Substitutions in a nanobody against a halobacterial output domain

The target is a halobacterial output domain-containing protein from the Rhizobium/Agrobacterium group.

Target sequence: MINPREQVISCFNERGSVVTIIKAMRKPDPDAVDEAPLTVIYYTVDGYLVELLPDGNFEIVLTREKLTRAK

Starting nanobody, numbered sequentially along the chain: QVQLQQSGGGLVQAGGSLRLSCAASGRTSNVAESGWFRQAPGKEREFVGGINFIINVTTYADSVRGRFTISRDDAKATVYLQMNSLKPEDTAVYYCATIARILLGGPYIYKPIWGQGTQVTVSS

This is the structural model for those sequences.
Amino acid sequence: MINPREQVISCFNERGSVVTIIKAMRKPDPDAVDEAPLTVIYYTVDGYLVELLPDGNFEIVLTREKLTRAK
Amino acid sequence: QVQLQQSGGGLVQAGGSLRLSCAASGRTSNVAESGWFRQAPGKEREFVGGINFIINVTTYADSVRGRFTISRDDAKATVYLQMNSLKPEDTAVYYCATIARILLGGPYIYKPIWGQGTQVTVSS
Repeated sequence: MINPREQVISCFNERGSVVTIIKAMRKPDPDAVDEAPLTVIYYTVDGYLVELLPDGNFEIVLTREKLTRAK
Repeated sequence: QVQLQQSGGGLVQAGGSLRLSCAASGRTSNVAESGWFRQAPGKEREFVGGINFIINVTTYADSVRGRFTISRDDAKATVYLQMNSLKPEDTAVYYCATIARILLGGPYIYKPIWGQGTQVTVSS
């Protein structure tokens, strides 16, 4: 499954600007067999990986910038 | 267990070009993303650009877009930063970072590994 229905999540960065996150399913490892279970990854629409935090907010992995879920 | 070795850099005249390299060794199959950062004296470290290996997208800070290009050589486990049309304000120590995904039975944990840094000096 390469592109199951991706979900869109709206967040605000630390400056108050909107940042849109895509929730997608991808293989856990590029070397994983095709039958391996997919895992959830998050990334911004412009391509930054993000990490889901325990409080339900996000963090950009490369920059450590916090993203607060909108609404 | 990823180790990063940076190379390239140096002194160049404004308008010139340099290519920085960031070579990874150790276990590289878990690498999800790499990035370049820079820090000028007296300033905070700032993001320059990155490459997301999972979706194959490069990103750039506005200050370098159109002048800098990130590429990779998977056989050498190396990421490059090609810097063109260099300006004196590009003078900084440049760092690469590589993000490994660590699976612990749940969501991945992302851990950054940093290179040692390399000086880029652009004279007017």

Every verdict on binding is a prediction drawn from a modelled interface, so neither structures nor outcomes are measured.

1. In the starting binder, Gly35 (CDR1) grazes target Leu62, Ile55 (CDR2) rests against target Tyr43 and Gly47, and Tyr108 (CDR3) lies on target Thr39. Would the G35A/I55P/Y108N variant be preferred for engaging the target? No, the starting design is predicted to bind far better and is kept. The variant cannot be placed reliably on the target. Proline may distort CDR2, and asparagine offers less surface than tyrosine, but the three effects cannot be separated.

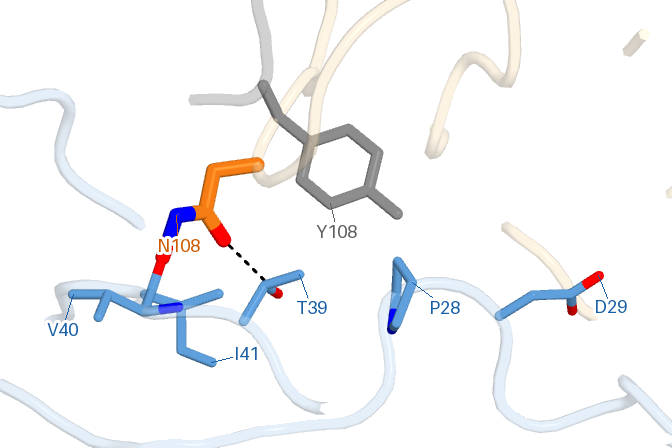
Y108N is shown near target Pro28, Thr39 and Ile41, with the old side chain gray, the new one orange and target residues blue. Throughout, dashed lines are the polar contacts of just the one model drawn; the discussion ignores those that don't recur across predictions.

2. Binder Asn30 in CDR1 has no lasting contact, whereas Ile55 meets target Tyr43 and Gly47. Would N30T/I55L leave the nanobody binding any differently from the starting design? Yes, it is predicted to bind more weakly and is dropped. No dependable bound arrangement emerges. Leucine is about as hydrophobic as isoleucine but branches differently, so if position 55 is responsible, shape probably matters there.

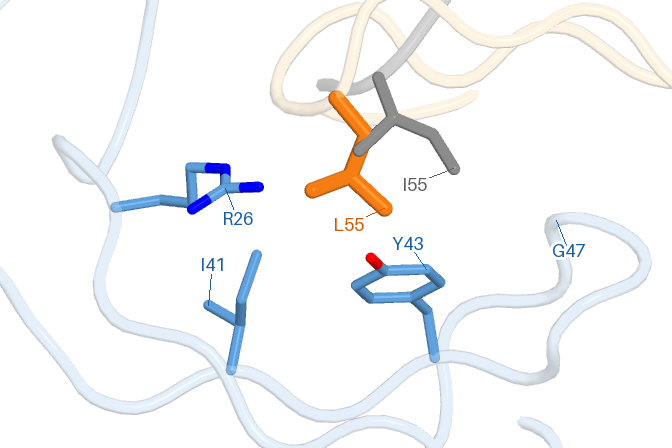
I55L is shown beside target Tyr43 and Gly47.

3. Binder Ala32 in CDR1 brushes target Leu49, and binder Leu103 in CDR3 has no regular partner. How does A32D/L103K stack up against the starting design? It comes out ahead in predicted binding and becomes the best design so far. Asp32 forms a salt bridge with target Arg26, while Lys103 remains unengaged. Binder Arg101 now pairs with target Glu35 but also sits near the like charge of Arg26. The new charge pairs plausibly explain the gain, though neither substitution is tested alone.

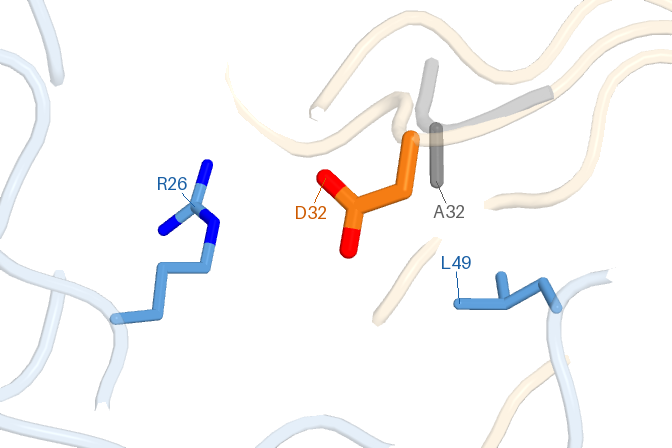
A32D is shown with target Arg26 and Leu49.

4. Binder Asp32 pairs with target Arg26, and Ile99 in CDR3 nestles against target Val61 and Leu62. Is binding preserved in the D32Y/I99V variant? No, predicted binding is greatly reduced, and the round 3 design stays. The variant has no trustworthy placement. Tyrosine removes the negative charge and valine trims a side chain facing a hydrophobic patch, so either could contribute.

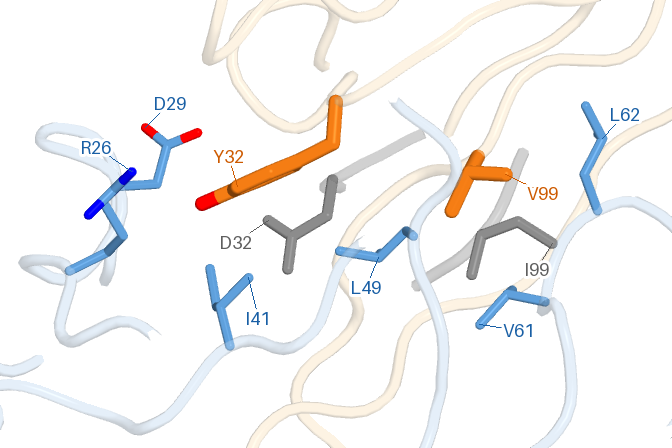
D32Y/I99V is shown with target Arg26, Leu49, Val61 and Leu62.

5. Binder Arg27 in CDR1 skims target Val33 and Asp34, while binder Gly35 and Ile99 both border target Leu62, with Ile99 also reaching Val61. Does R27T/G35Y/I99L show enhanced affinity over the best design so far? No, predicted affinity is sharply diminished, and the variant is discarded. Its bound geometry is uncertain. A tyrosine in place of glycine may crowd the area around Leu62, and leucine may fit there less well than isoleucine.

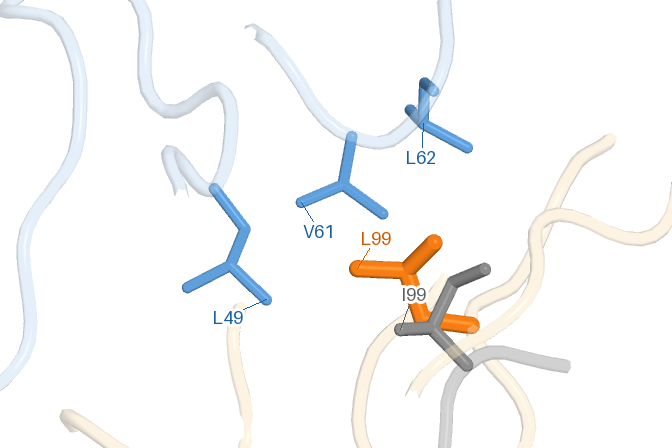
I99L is shown among target Leu49, Val61 and Leu62.

6. Binder Arg27 lightly contacts target Val33 and Asp34, and Arg101 in CDR3 bridges to target Glu35 while lying close to target Arg26. Does binding survive R27Y/R101E intact? No, it is predicted to weaken, so neither substitution is kept. Tyr27 finds no stable partner, and Glu101 makes a salt bridge with Arg26 in place of the one with Glu35. Relieving the repulsion apparently does not repay what is lost at the two positions.

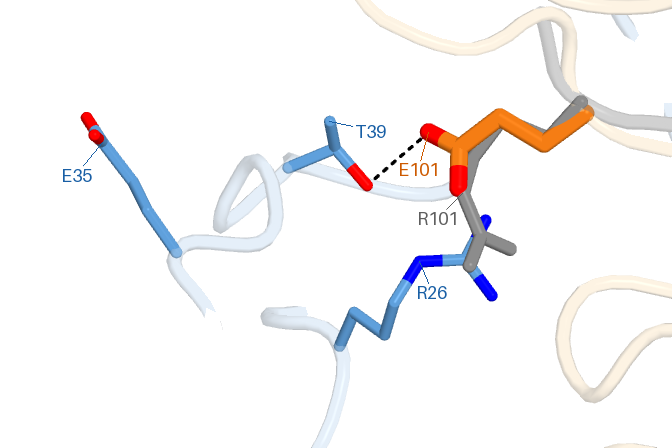
R101E is shown with target Arg26, Glu35 and Thr39.

7. Binder Gly35 just reaches target Leu62, and Asn52 in CDR2 hydrogen-bonds to the backbone of target Gly47. Would G35I/N52D be preferred over the best design so far? No, the round 3 design is predicted to bind far better and remains. No convincing complex is obtained. Isoleucine may be too bulky at 35, and a charged aspartate cannot donate a hydrogen bond to a backbone carbonyl as asparagine can.

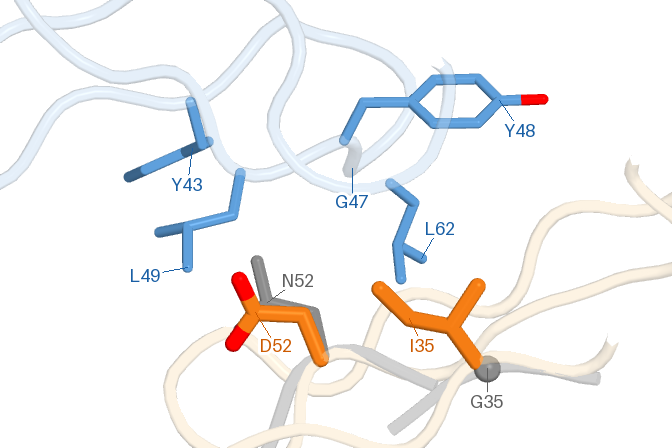
G35I/N52D is laid onto the earlier design's pose, near target Gly47, Tyr48 and Leu62.

8. Binder Asp32 holds its salt bridge to target Arg26, and binder Ile55 leans on target Tyr43. Would D32L/I55V leave the nanobody binding any differently from the best design so far? Yes, it is expected to bind much more weakly and is set aside. Its position on the target is unresolved. Losing the charge pair and shortening the side chain beside the aromatic ring are both plausible causes.

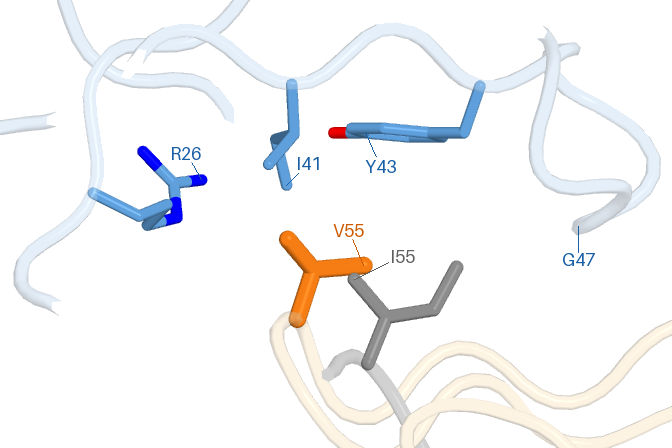
I55V is shown near target Ile41, Tyr43 and Gly47.

9. Binder Arg27 has only glancing contact with target Val33 and Asp34. Tyr110 in CDR3 covers target Leu49, Glu51 and Val61, and its backbone hydrogen-bonds to Glu51. How does R27L/Y110D stack up against the best design so far? It falls far behind in predicted binding and is not adopted. The modelling settles on no clear binding mode. Aspartate would remove a broad aromatic surface and put a negative charge beside Glu51, making it the likelier cause.

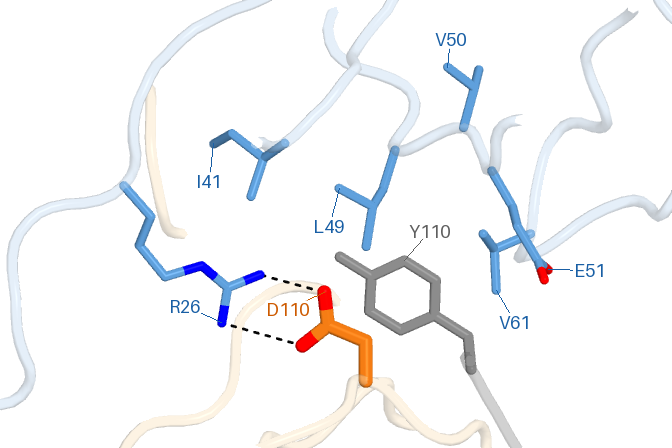
Y110D is shown with target Leu49, Glu51 and Val61.

10. Binder Arg27 sits at the edge of target Val33 and Asp34, and binder Ile55 presses against target Tyr43. Is binding preserved in R27K/I55K? No, computed binding drops steeply, and the round 3 design stands. The variant lacks a reliable bound structure. Lysine conserves the charge at 27 but brings a new one into a hydrophobic contact at 55, probably the more disruptive change.

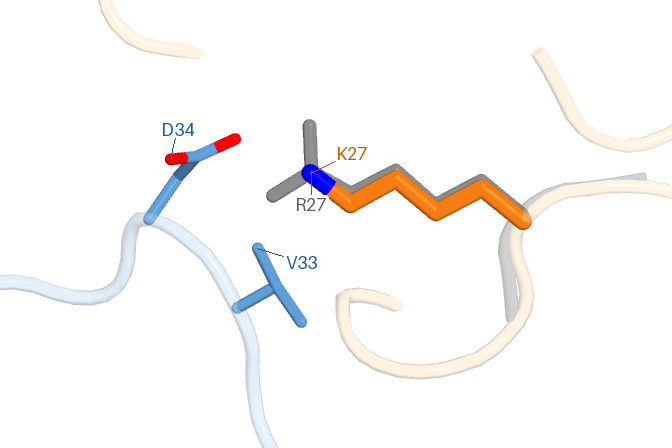
R27K is laid onto the earlier design's pose, beside target Val33 and Asp34.

11. Binder Arg101 is paired with target Glu35 yet close to positive target Arg26, and binder Tyr108 now only grazes target Glu35 and Glu51. Does R101Y/Y108K show enhanced affinity over the best design so far? Yes, predicted affinity is enhanced, and both substitutions carry forward. Tyr101 brushes target Pro28, and Lys108 lies along target Thr39 and Ile41, although binder Tyr110 loses its packing against Glu51. The gain may come from ending the repulsion with Arg26, from the fit of lysine's long hydrocarbon stem, or from both.

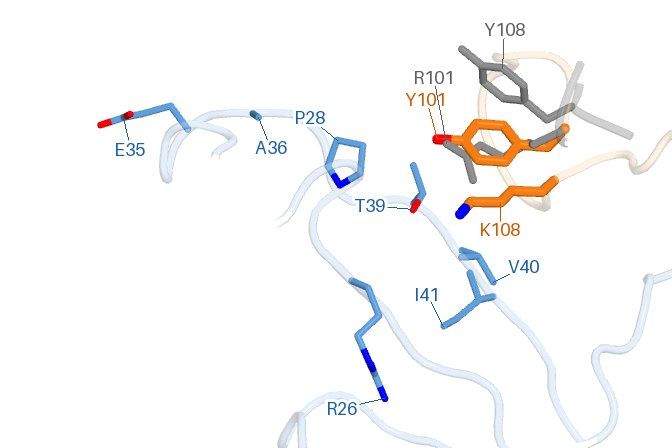
R101Y/Y108K is shown with target Arg26, Pro28, Glu35, Thr39 and Ile41.

12. Binder Ile54 in CDR2 rests on target Ile41, while Tyr101 and Ile109 in CDR3 make faint contact with target Pro28 and Glu51, respectively. Does binding survive I54L/Y101N/I109V intact? Yes, and it is predicted to improve, making this the best design so far. Leu54 keeps the Ile41 contact, and its backbone gains a hydrogen bond to target Arg26. Asn101 has no persistent partner, Val109 still skims Glu51, and binder Lys108 eases off Ile41. Leucine may let CDR2 settle more favorably, but its effect is not isolated.

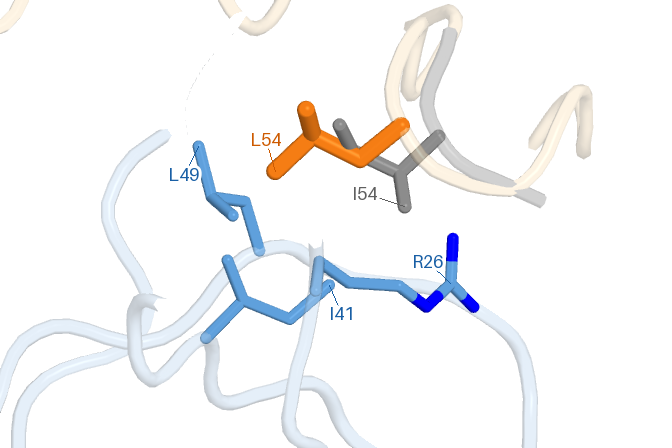
I54L is shown with target Arg26, Ile41 and Leu49.

13. In the binder's CDR1, Val31 has no consistent contact and Ser34 grazes target Leu62, while Val57 in CDR2 sits against target Gly47. Would V31I/S34T/V57I be preferred over the best design so far? No, the round 12 design is predicted to bind far better and is retained. The new residues behave much like the old, but the bond from binder Leu54 to target Arg26 disappears. Added bulk may shift the loops, though the contacts hardly explain so large a loss.

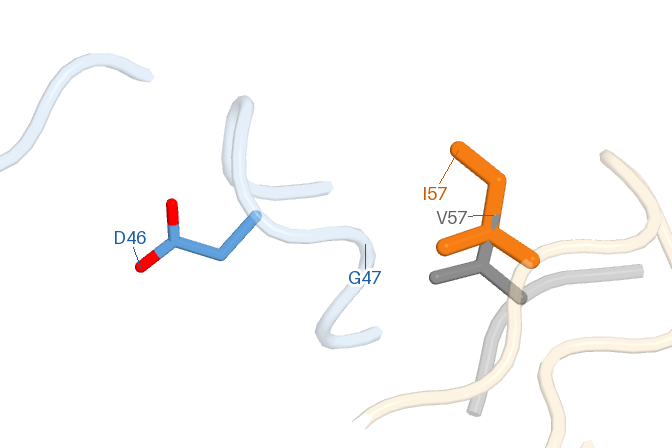
V57I is shown beside target Asp46 and Gly47.

14. Binder Ser34 brushes target Leu62, binder Ile55 fits against target Tyr43 and Gly47, and binder Lys108 lightly meets target Thr39, Ile41 and Glu51. Would S34T/I55V/K108G leave the nanobody binding any differently from the best design so far? Yes, far more weakly by prediction, so it is dropped. Thr34 still brushes Leu62, Val55 retains only Tyr43, and Gly108 just reaches Glu51. Binder Asp32 regains a salt bridge to target Arg26 that had lapsed, but binder Leu54 loses its bond to Arg26, and binder Thr59 leaves Gly47. A loosened CDR2 may account for part of the decline.

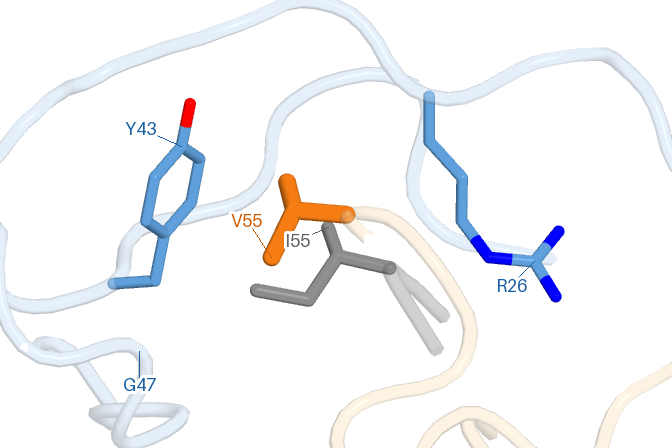
I55V is shown with target Arg26, Tyr43 and Gly47.

15. Binder Ile55 contacts target Tyr43 and Gly47, whereas Pro107 in CDR3 has no steady partner. How does I55V/P107K stack up against the best design so far? It is far behind in predicted binding and is not kept. No credible placement is found. Valine may underfill the site at 55, and proline may help shape CDR3 even without a contact of its own.

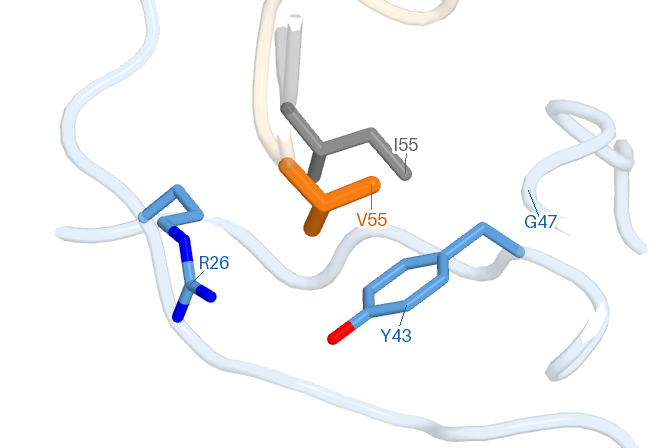
Target Arg26, Tyr43 and Gly47 are drawn around I55V.

16. Binder Ile55 lies against target Tyr43 and Gly47, and binder Lys108 skims target Thr39, Ile41 and Glu51. Is binding preserved in I55V/K108G? No, predicted binding is reduced, and the round 12 design stays. Val55 again loses Gly47. Binder Gly108 and Gly106 form main-chain hydrogen bonds with target Val40 and Leu38, respectively. At target Arg26, binder Asp32 recovers its salt bridge and binder Leu54 trades its hydrogen bond for packing. These additions apparently fail to offset the losses in CDR2. The round 14 variant differs only by S34T and fares worse, suggesting that threonine carries its own cost.

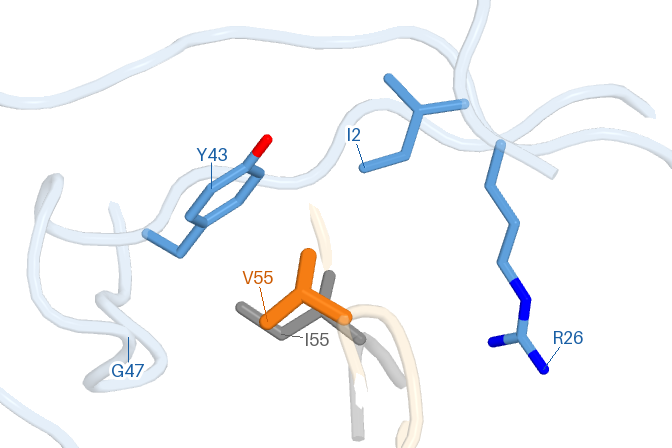
I55V is shown with target Ile2, Arg26, Tyr43 and Gly47.

The best design overall comes from round 12 and carries A32D/I54L/R101N/L103K/Y108K/I109V. It is predicted to bind far better than the start, with moderate confidence in its modelled interface.

Final sequence: QVQLQQSGGGLVQAGGSLRLSCAASGRTSNVDESGWFRQAPGKEREFVGGINFLINVTTYADSVRGRFTISRDDAKATVYLQMNSLKPEDTAVYYCATIANIKLGGPKVYKPIWGQGTQVTVSS

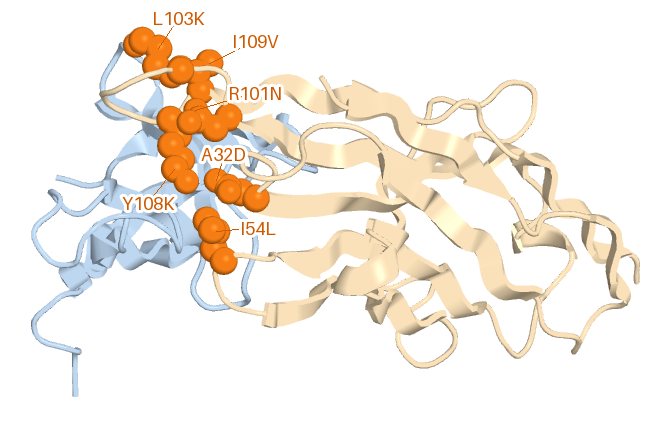
The whole final complex is shown with the target pale blue, the binder pale orange and side chains that differ from the start as orange spheres.

The predictions favor a binder that covers target Leu49, Val61 and Leu62 with hydrophobic and aromatic side chains. Binder Ile99 and Tyr110 do this alongside framework Phe37 and Phe47, with Phe47 also reaching target Tyr48 and Thr63. Binder Glu33 adds packing and a hydrogen bond to the Leu49 backbone, though it and the two phenylalanines are never varied.

In CDR2, the favored pattern is a hydrogen-bonding Asn52 at target Gly47, compact Val57 and Thr59 nearby, Leu54 at target Ile41 and Arg26, and Ile55 at target Tyr43. Near Arg26, the predictions lean toward an acidic residue at binder position 32, although its salt bridge is absent from the final model, and a neutral one at 101. Lysine is accommodated at binder position 108.

They disfavor enlarging binder Gly35 or Ser34, putting aspartate at 52 or 110, and replacing Ile55 or Ile99 even with valine or leucine. Every variant that replaces binder Arg27 also loses ground. Because the substitutions come in groups, these preferences remain inferences.